# Shaping a minibinder against mannitol-1-phosphate 5-dehydrogenase

How does a small helical protein cover a surface where hydrophobic side chains lie among arginines and lysines? Shielding the former from water is favorable, but burying the latter without partners is costly. That was the problem posed by this site on mannitol-1-phosphate 5-dehydrogenase from Eubacteriales.

The target sequence: MGLSWGFISRRLFTLNTGHAITAYFGYLKGYETIEESIKDEVIYDFVKKAMIESGKGLIAKYNFDEEAHYKYINKIIDRFKNPYLKDDVARVGREPLRKLNENDRLIKPLITARGFNINTDNLLLGVGAALHYDNKEDAQSVQLQSLINEKGIKESLAEISKISGDTDVLDKVEKYYDEVKKLIGA

The starting 91-residue minibinder: MSKEEILERLKRRLREIIQRRQQGLSEEEFRREVERALDDFLRETGDFTEDELEDMEVAVLLAITDFIKDERDLRIFVMAVFRKFAEAMRR

Predicted structure:
């Protein structure tokens, strides 16, 4: 029996969401790799919570088997520690404008879960971390920081992610942008 | 050749195929070359454990999908990875 693209794509989103958030938290704490980042228990806990929030949205939207999907999340987050991954946080965090787009791995799961009144505090924290990404070797990172310097967090995110009408999300992301370094121990 | 070196060779080959797709390689040839790269790699993994193959599957997905911008190309790649690794784990 073959797996459908619908099933596989939703699992891929879960994987990519956790991976990207790990990179942005790791970058803020000065880690160089995904492995180093996810071995930090504080990062691990926040990433796992964000992946669970995303998973609840997927379960509600697509009627996944809840137990099977949570089992998948637990399995996959531990594989970020695997010796074959060898991912730099800079490679994974690259192109933050693309990753903050409304249809990409950070915003899409956030909006999906919020449509079902699911708590998204940890997804919002991940978005806040992404907005701090200031790698001068990444053209989109340079552009992101220029936008934030020019018009602030809320207007920048609204422009990048196309969520200008959701004032609650914008306010919460700004709050978590201000708090994320303290919360993850950076 | 170490398991890590075998995996890194696959990652490099897949990135080259993706670059050629972006430069005009046809969709059908892209699919065939991705499948061939995966088949060649998996022939070298006869003594790898299921856990190692799962780790490598995740590593390939995470290393490569970020470079694929076309949704249809992404579907072709990801479906091939899941199908080929599933076949290898059943052998």
């Amino acid at each position: 029996m073959g797996l459908s693209w619908g099933f596989i794509s939703r699992r891929l989103f879960t994987l990519n969401t956790g991976h990207a958030i790990t990179a942005y938290f790791g970058y803020l704490k000065g880690y160089e790799t995904i492995e180093e980042s996810i071995k930090d228990e504080v990062i691990y806990d926040f990433v796992k919570k964000a992946m669970i929030e995303s998973g609840k949205g997927l379960i509600a939207k697509y009627n996944f088997d809840e137990e099977a999907h949570y089992k998948y999340i637990n399995k996959i987050i531990d594989r970020f520690k695997n010796p074959y991954l060898k991912d730099d946080v800079a490679r994974v965090g690259r192109e933050p404008l693309r990753k903050l787009n409304e249809n990409d791995r950070l915003i899409k799961p956030l909006i999906t879960a919020r449509g079902f009144n699911i708590n998204t505090d940890n997804l919002l924290l991940g978005v806040g971390a992404a907005l701090h990404y200031d790698n001068k070797e990444d053209a989109q990172s340079v552009q992101l920081q220029s936008l934030i310097n020019e018009k602030g967090i809320k207007e920048s995110l609204a422009e990048i992610s196309k969520i200008s009408g959701d004032t609650d999300v914008l306010d919460k992301v700004e709050k978590y942008y201000d708090e994320v370094k303290k919360l993850i121990g950076a | 050749m170490s398991k890590e070196e075998i995996l890194e060779r696959l990652k490099r080959r897949l990135r080259e195929i993706i670059q050629r797709r972006q430069q005009g390689l046809s969709e059908e040839e892209f699919r065939r070359e991705v499948e061939r790269a995966l088949d060649d790699f998996l022939r070298e993994t006869g003594d790898f454990t299921e856990d190692e193959l799962e780790d490598m599957e995740v590593a390939v997905l995470l290393a490569i999908t970020d470079f694929i911008k076309d949704e249809r190309d992404l579907r072709i790649f990801v479906m091939a990875v899941f199908r080929k690794f599933a076949e290898a784990m059943r052998r």

Every structure and outcome here was computed, with no input from binding measurements.

## Helix 3 and its neighbors

We began with L62V+D66R, both in binder helix 3. Leu62 lay against target Leu15, His19, Phe80 and Leu85, while Asp66 formed salt bridges with target Arg94, Arg98, Lys99 and Arg105. Predicted affinity decreased sharply. Valine no longer reached Phe80, and arginine traded those bridges for one to target Asp87. Placing a positive charge beside target Arg91 and Arg94 probably added to the cost.

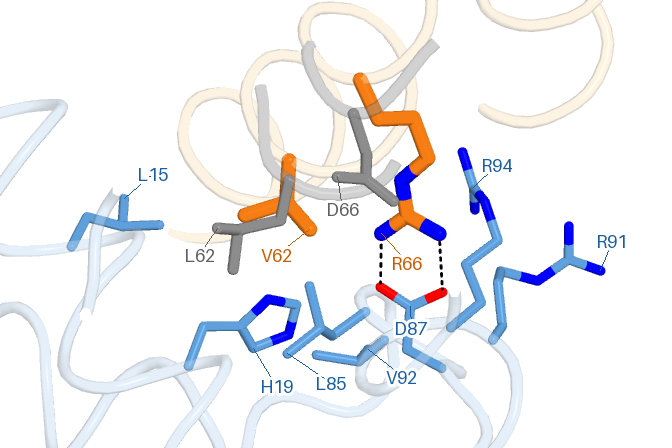
L62V+D66R, with old side chains gray, new ones orange, and target residues, including Leu15, Asp87 and Arg94, blue. Only one of the repeated predictions is pictured each time, with dashes for its possible hydrogen bonds; the text goes by what most predictions agree on, which may be fewer bonds.

E52H+L62I+F67N also altered Leu62, along with Glu52, which grazed target Tyr84, and Phe67, which rested on target Arg94. This variant scored far below the starting design. His52 found no steady partner, Ile62 lost target Leu85 and a backbone hydrogen bond to Arg91, and Asn67 hydrogen-bonded to Arg94. That new bond apparently could not repay the lost packing.

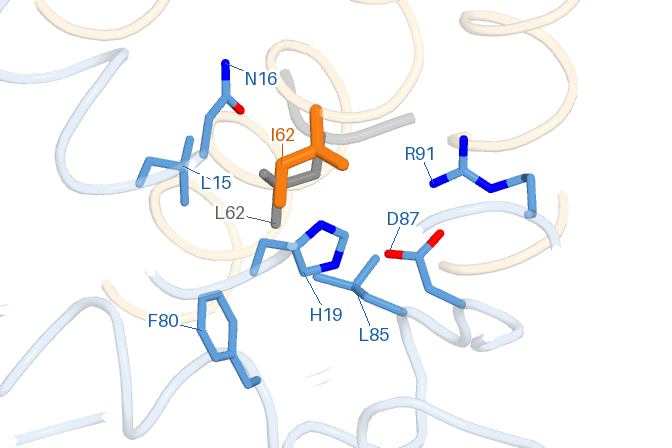
L62I among target Leu15, His19, Phe80 and Leu85.

Next came D55N+V58M+M79E. Binder Asp55 paired with target Arg79, Val58 touched target Ile76 and Arg79, and Met79, in helix 4, covered target Trp5 and Ile8. Predicted affinity increased, and all three replacements were carried forward. Asn55 hydrogen-bonded to target Arg79 and, through backbone, Asn82. Met58 extended to target Leu15 and Phe80, while Glu79 lay against target Leu3 and Ile8. Flexible methionine may have filled the hydrophobic patch better than valine, though its contribution was not isolated.

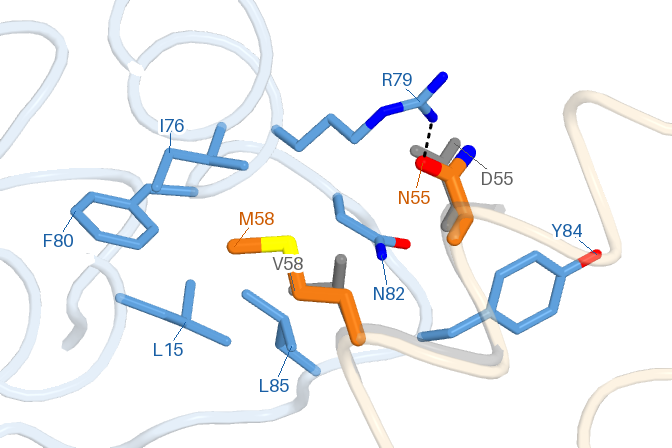
D55N+V58M beside target Leu15, Arg79, Phe80 and Asn82.

On that background we tried L62V+A63R+F82Y. Binder Leu62 now touched target Leu15, His19 and Leu85, Ala63 brushed target Arg91, and Phe82, in helix 4, met target Leu3, Phe7 and Arg11. The variant scored below the best design so far. Val62 and Tyr82 kept the same partners, and Arg63 bridged to target Asp87 near positive Arg91. Backbone hydrogen bonds to target Asn82 and Tyr84 disappeared, which may have contributed.

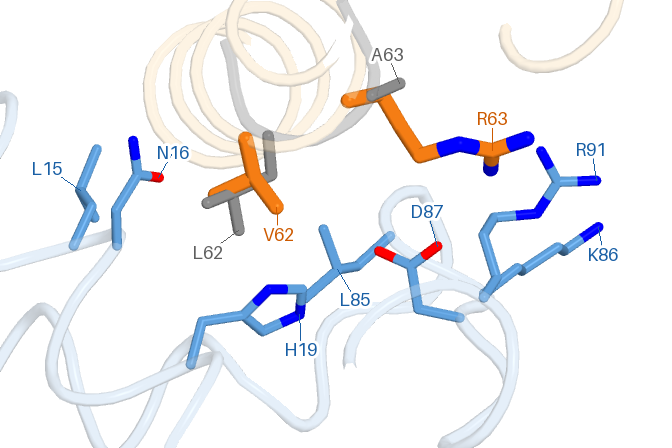
L62V+A63R near target Leu15, His19, Asp87 and Arg91.

E54D+E79L changed two binder glutamates: Glu54 of helix 3, paired with target Lys75 and Arg79, and Glu79, beside target Leu3 and Ile8. Predicted affinity decreased. The shorter aspartate kept both bridges, but leucine hardly reached Ile8, and neighboring contacts with target Trp5 and Phe7 vanished. Looser packing along helix 4 was a plausible cause.

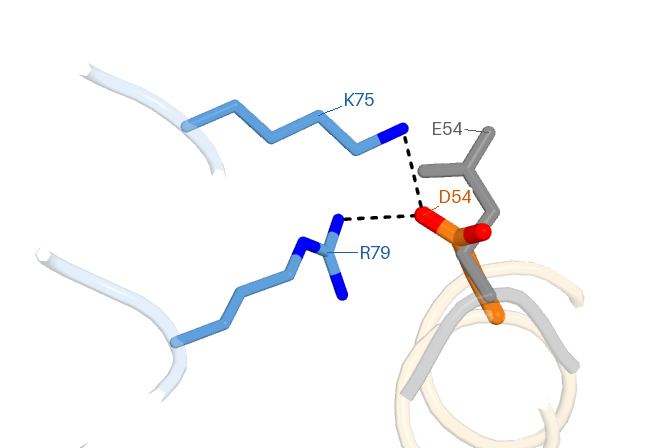
E54D opposite target Lys75 and Arg79.

In E8D+L62E, Glu8 of helix 1 had skimmed target Tyr84 and Lys86, and Leu62 had occupied the patch around target Leu15. The pair scored below the best design so far. Asp8 made no lasting contact. Glu62 gained a hydrogen bond to target His19 and a bridge to Arg91, but left Leu85. Stripping water from a carboxylate there probably cost more than those bonds returned.

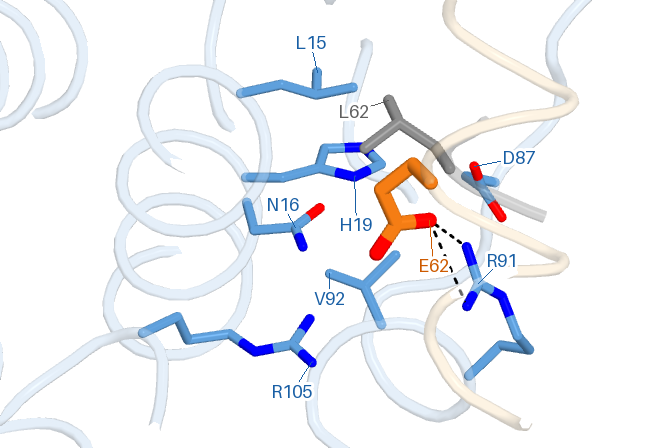
L62E with target Leu15, His19 and Arg91.

Then came N55D+M56I+F82K. Binder Asn55 bonded to target Arg79, Met56 leaned on target Tyr84, and Phe82 met target Leu3, Phe7 and Arg11. The result was a large decrease in predicted affinity. Asp55 regained its salt bridge but lost Tyr84, which Ile56 still touched. Lys82 lost Phe7 and sat near Arg11, suggesting repulsion on top of poorer packing.

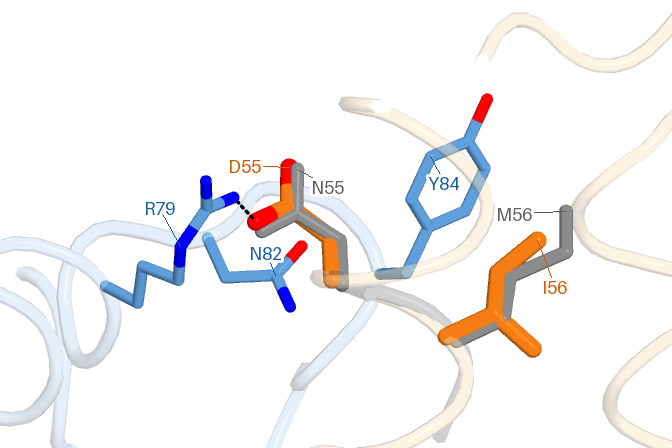
N55D+M56I alongside target Arg79, Asn82 and Tyr84.

E54K+L62F+F67M replaced the acid facing target Lys75 and Arg79, the leucine on target Leu15, and the ring on target Arg94. It scored below the best design so far. Phe62 added contact with target Phe80, but Lys54 faced like charges and Met67 had no stable partner. These drawbacks likely outweighed any benefit from the larger side chain.

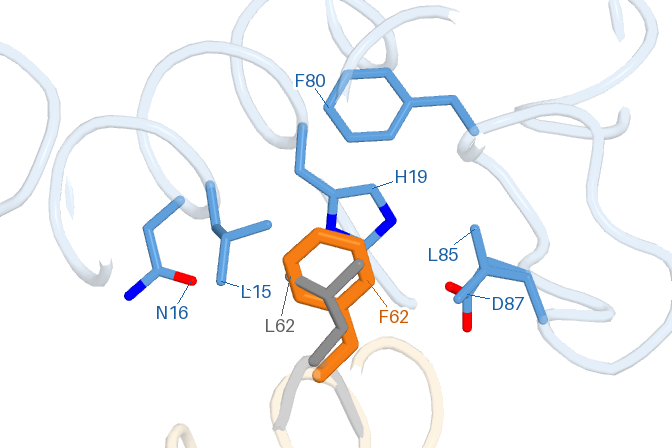
L62F amid target Leu15, His19, Phe80 and Leu85.

## The loop and helix 4

With K69Y+E79M we reached the binder's loop, where Lys69 only brushed target Glu95 and Arg98; Glu79 still touched target Leu3 and Ile8. This variant scored above the best design so far and took its place. Tyr69 lay against Glu95 and Arg98 and hydrogen-bonded to target Arg94 and Glu95, while Met79 recovered target Trp5. Binder Leu62, Asp66 and Phe67 also engaged target Arg91. Tyrosine plausibly suited these long, charged side chains by offering both a flat ring and a hydroxyl, although methionine may have shared the credit.

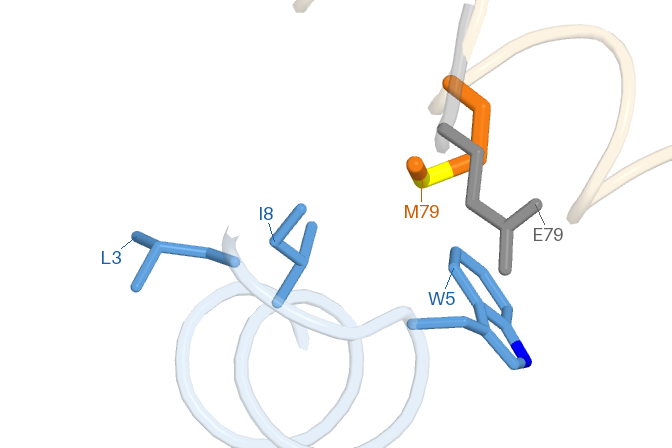
E79M next to target Leu3, Trp5 and Ile8.

Y69K+M79V+F82M exchanged that loop tyrosine, the methionine on target Trp5 and Ile8, and Phe82, now against target Met1 and Ile8. Predicted affinity decreased. Lys69 scarcely reached target Arg98, Val79 kept only Ile8, and Met82 shifted to target Phe7 and Arg11. The recent contacts with target Arg91 also went, consistent with tyrosine having steadied that region.

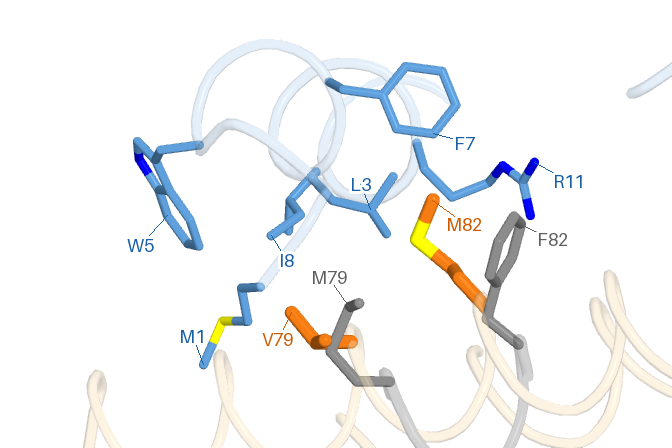
M79V+F82M among target Trp5, Phe7, Ile8 and Arg11.

## Facing target Tyr84 through Arg105

A59V+A63R enlarged two alanines in helix 3: Ala59 sat on target Tyr84 and Leu85, and Ala63 grazed target Asp87 and Arg91. Predicted affinity was essentially unchanged. Val59 kept the same partners, while Arg63 bridged to Asp87 and bonded to the Leu85 backbone. Repulsion from Arg91, and a lost hydrogen bond between binder Lys11 and target Tyr84, may have offset those gains.

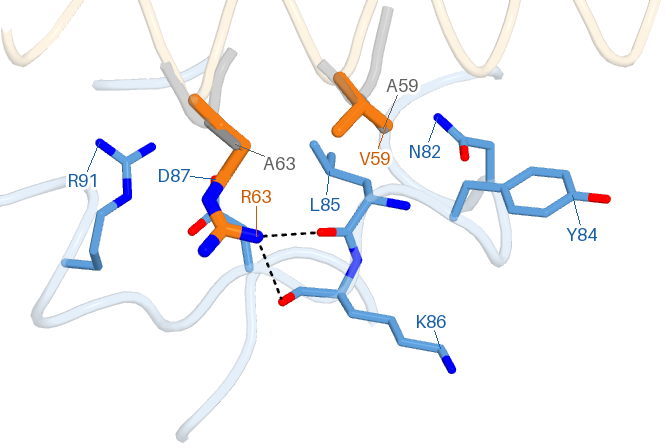
A59V+A63R beside target Tyr84, Leu85, Asp87 and Arg91.

For D66T+F67I, recall that binder Asp66 now paired with target Arg91, Arg94, Arg98, Lys99 and Arg105, while Phe67 rested against Arg91 and Arg94. The variant scored far below the best design so far. Both new residues made only glancing contact, and binder Tyr69 lost its hydrogen bonds. Leaving the positive cluster without its countercharge was the likeliest explanation.

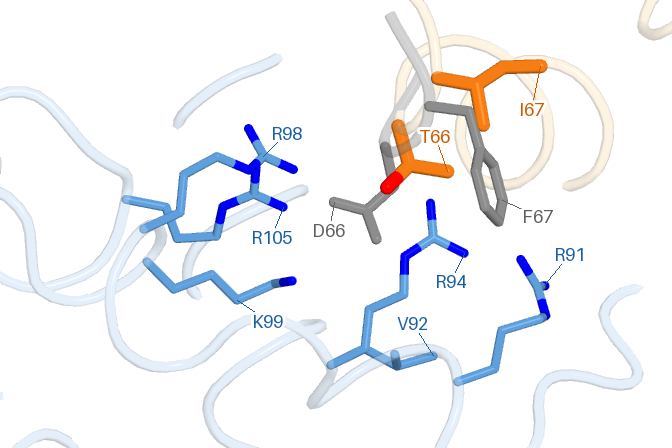
D66T+F67I facing target Arg91, Arg94, Arg98, Lys99 and Arg105.

E52D+A63R shortened Glu52, which lay on target Tyr84, and replaced the alanine near target Asp87. It scored about level with the best design so far. Asp52 hydrogen-bonded to Tyr84 and Arg63 bridged to Asp87, but binder Lys11 again lost its bond to Tyr84. Polar contacts seemed merely to have been traded.

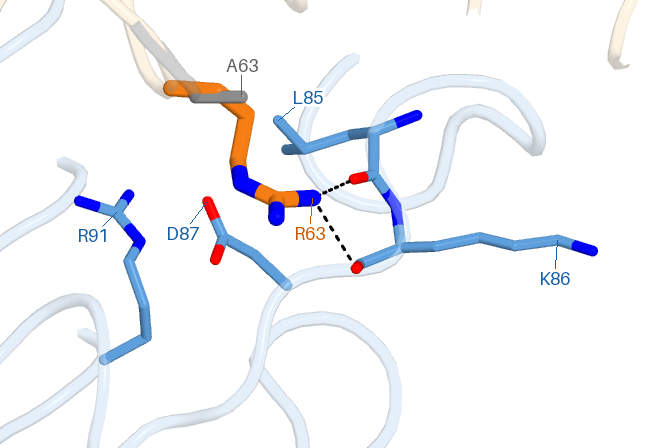
A63R with target Leu85, Lys86, Asp87 and Arg91.

E52D+A59V+F82Y changed two residues touching target Tyr84, plus the ring on target Met1 and Ile8. Predicted affinity held roughly steady. Val59 and Tyr82 kept their predecessors' partners, and Tyr84 gained a bond from binder Asp52 while losing one from Lys11, perhaps an even exchange.

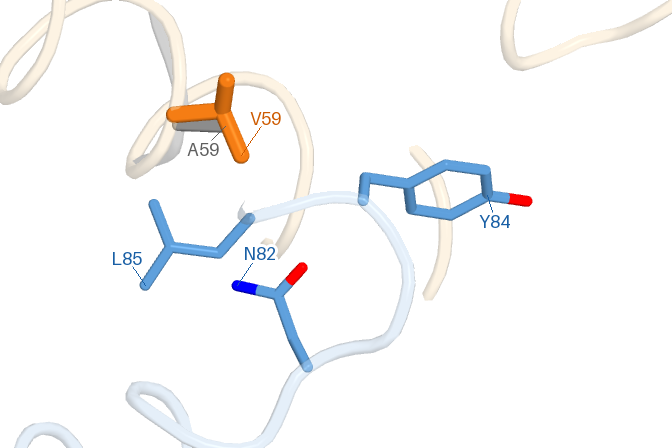
A59V near target Asn82, Tyr84 and Leu85.

A63R+F82Y revisited the alanine skimming target Asp87 and Arg91 and the phenylalanine on target Met1 and Ile8. It scored about the same as the best design so far. Arg63 again found both Asp87's attraction and Arg91's like charge, which may have balanced, while Tyr82 touched target Leu3 and Ile8.

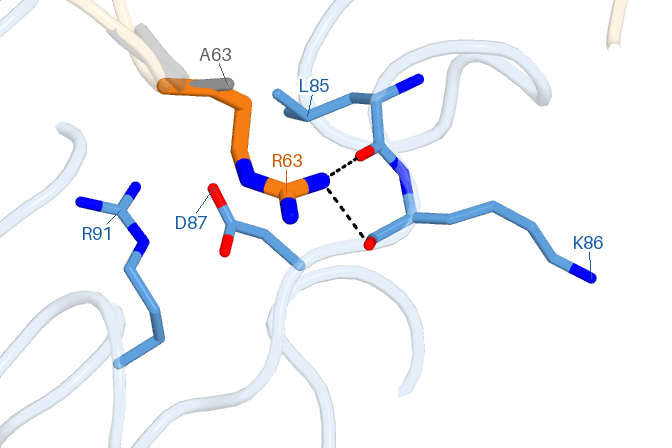
A63R alongside target Lys86, Asp87 and Arg91.

L62V+A63R+R83N involved that same alanine, the leucine on target Leu15, His19, Phe80 and Leu85, and Arg83 of helix 4, which had no regular partner. Predicted affinity decreased. Arg63 bridged to target Asp87 and Asn83 stayed unengaged, while Val62 lost Phe80 and the backbone bond to target Arg91. Since A63R had been tolerated in other combinations, valine was the leading suspect.

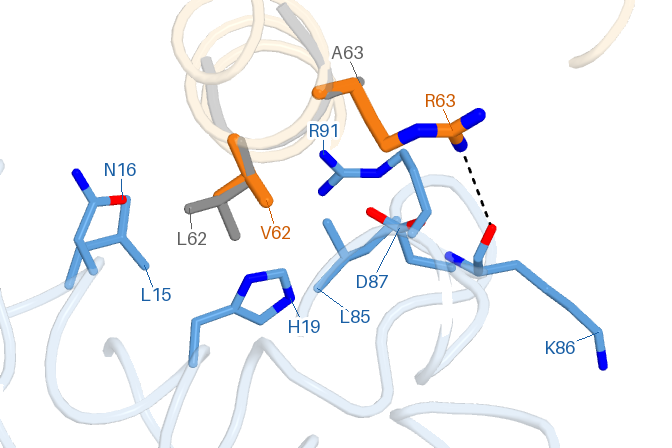
L62V+A63R among target Leu15, His19, Leu85 and Asp87.

## The whole interface

The best design overall carried D55N+V58M+K69Y, with position 79 back at methionine. It scored far above the start, and its interface was predicted with confidence.

Its sequence: MSKEEILERLKRRLREIIQRRQQGLSEEEFRREVERALDDFLRETGDFTEDELENMEMAVLLAITDFIYDERDLRIFVMAVFRKFAEAMRR

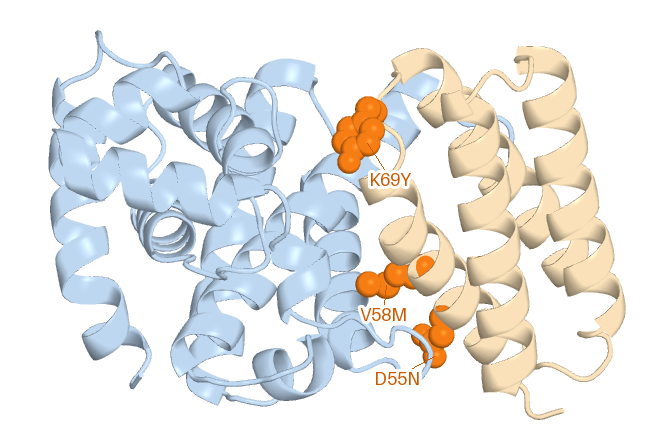
The final complex, with the target pale blue, the binder pale orange, and side chains differing from the start as orange spheres.

So what did this target want? Replacements always came in groups, so each preference was an inference. The predictions favored an acid at binder position 66 within the target's positive cluster, supported by aromatic Phe67 and Tyr69. They favored leucine at 62 and methionine at 58 over target Leu15 and Phe80, with binder Glu54 and Asn55 facing target Arg79. In helix 4, Met79 and Phe82 covered the target's N-terminal patch, although glutamate at 79 and tyrosine at 82 appeared acceptable.

Extra polar contacts from binder positions 52 and 63 brought no evident gain. The predictions argued against positive charges at 54, 66 or 82, against giving up the rings at 67 and 69, and against beta-branched, aromatic or acidic substitutes for Leu62.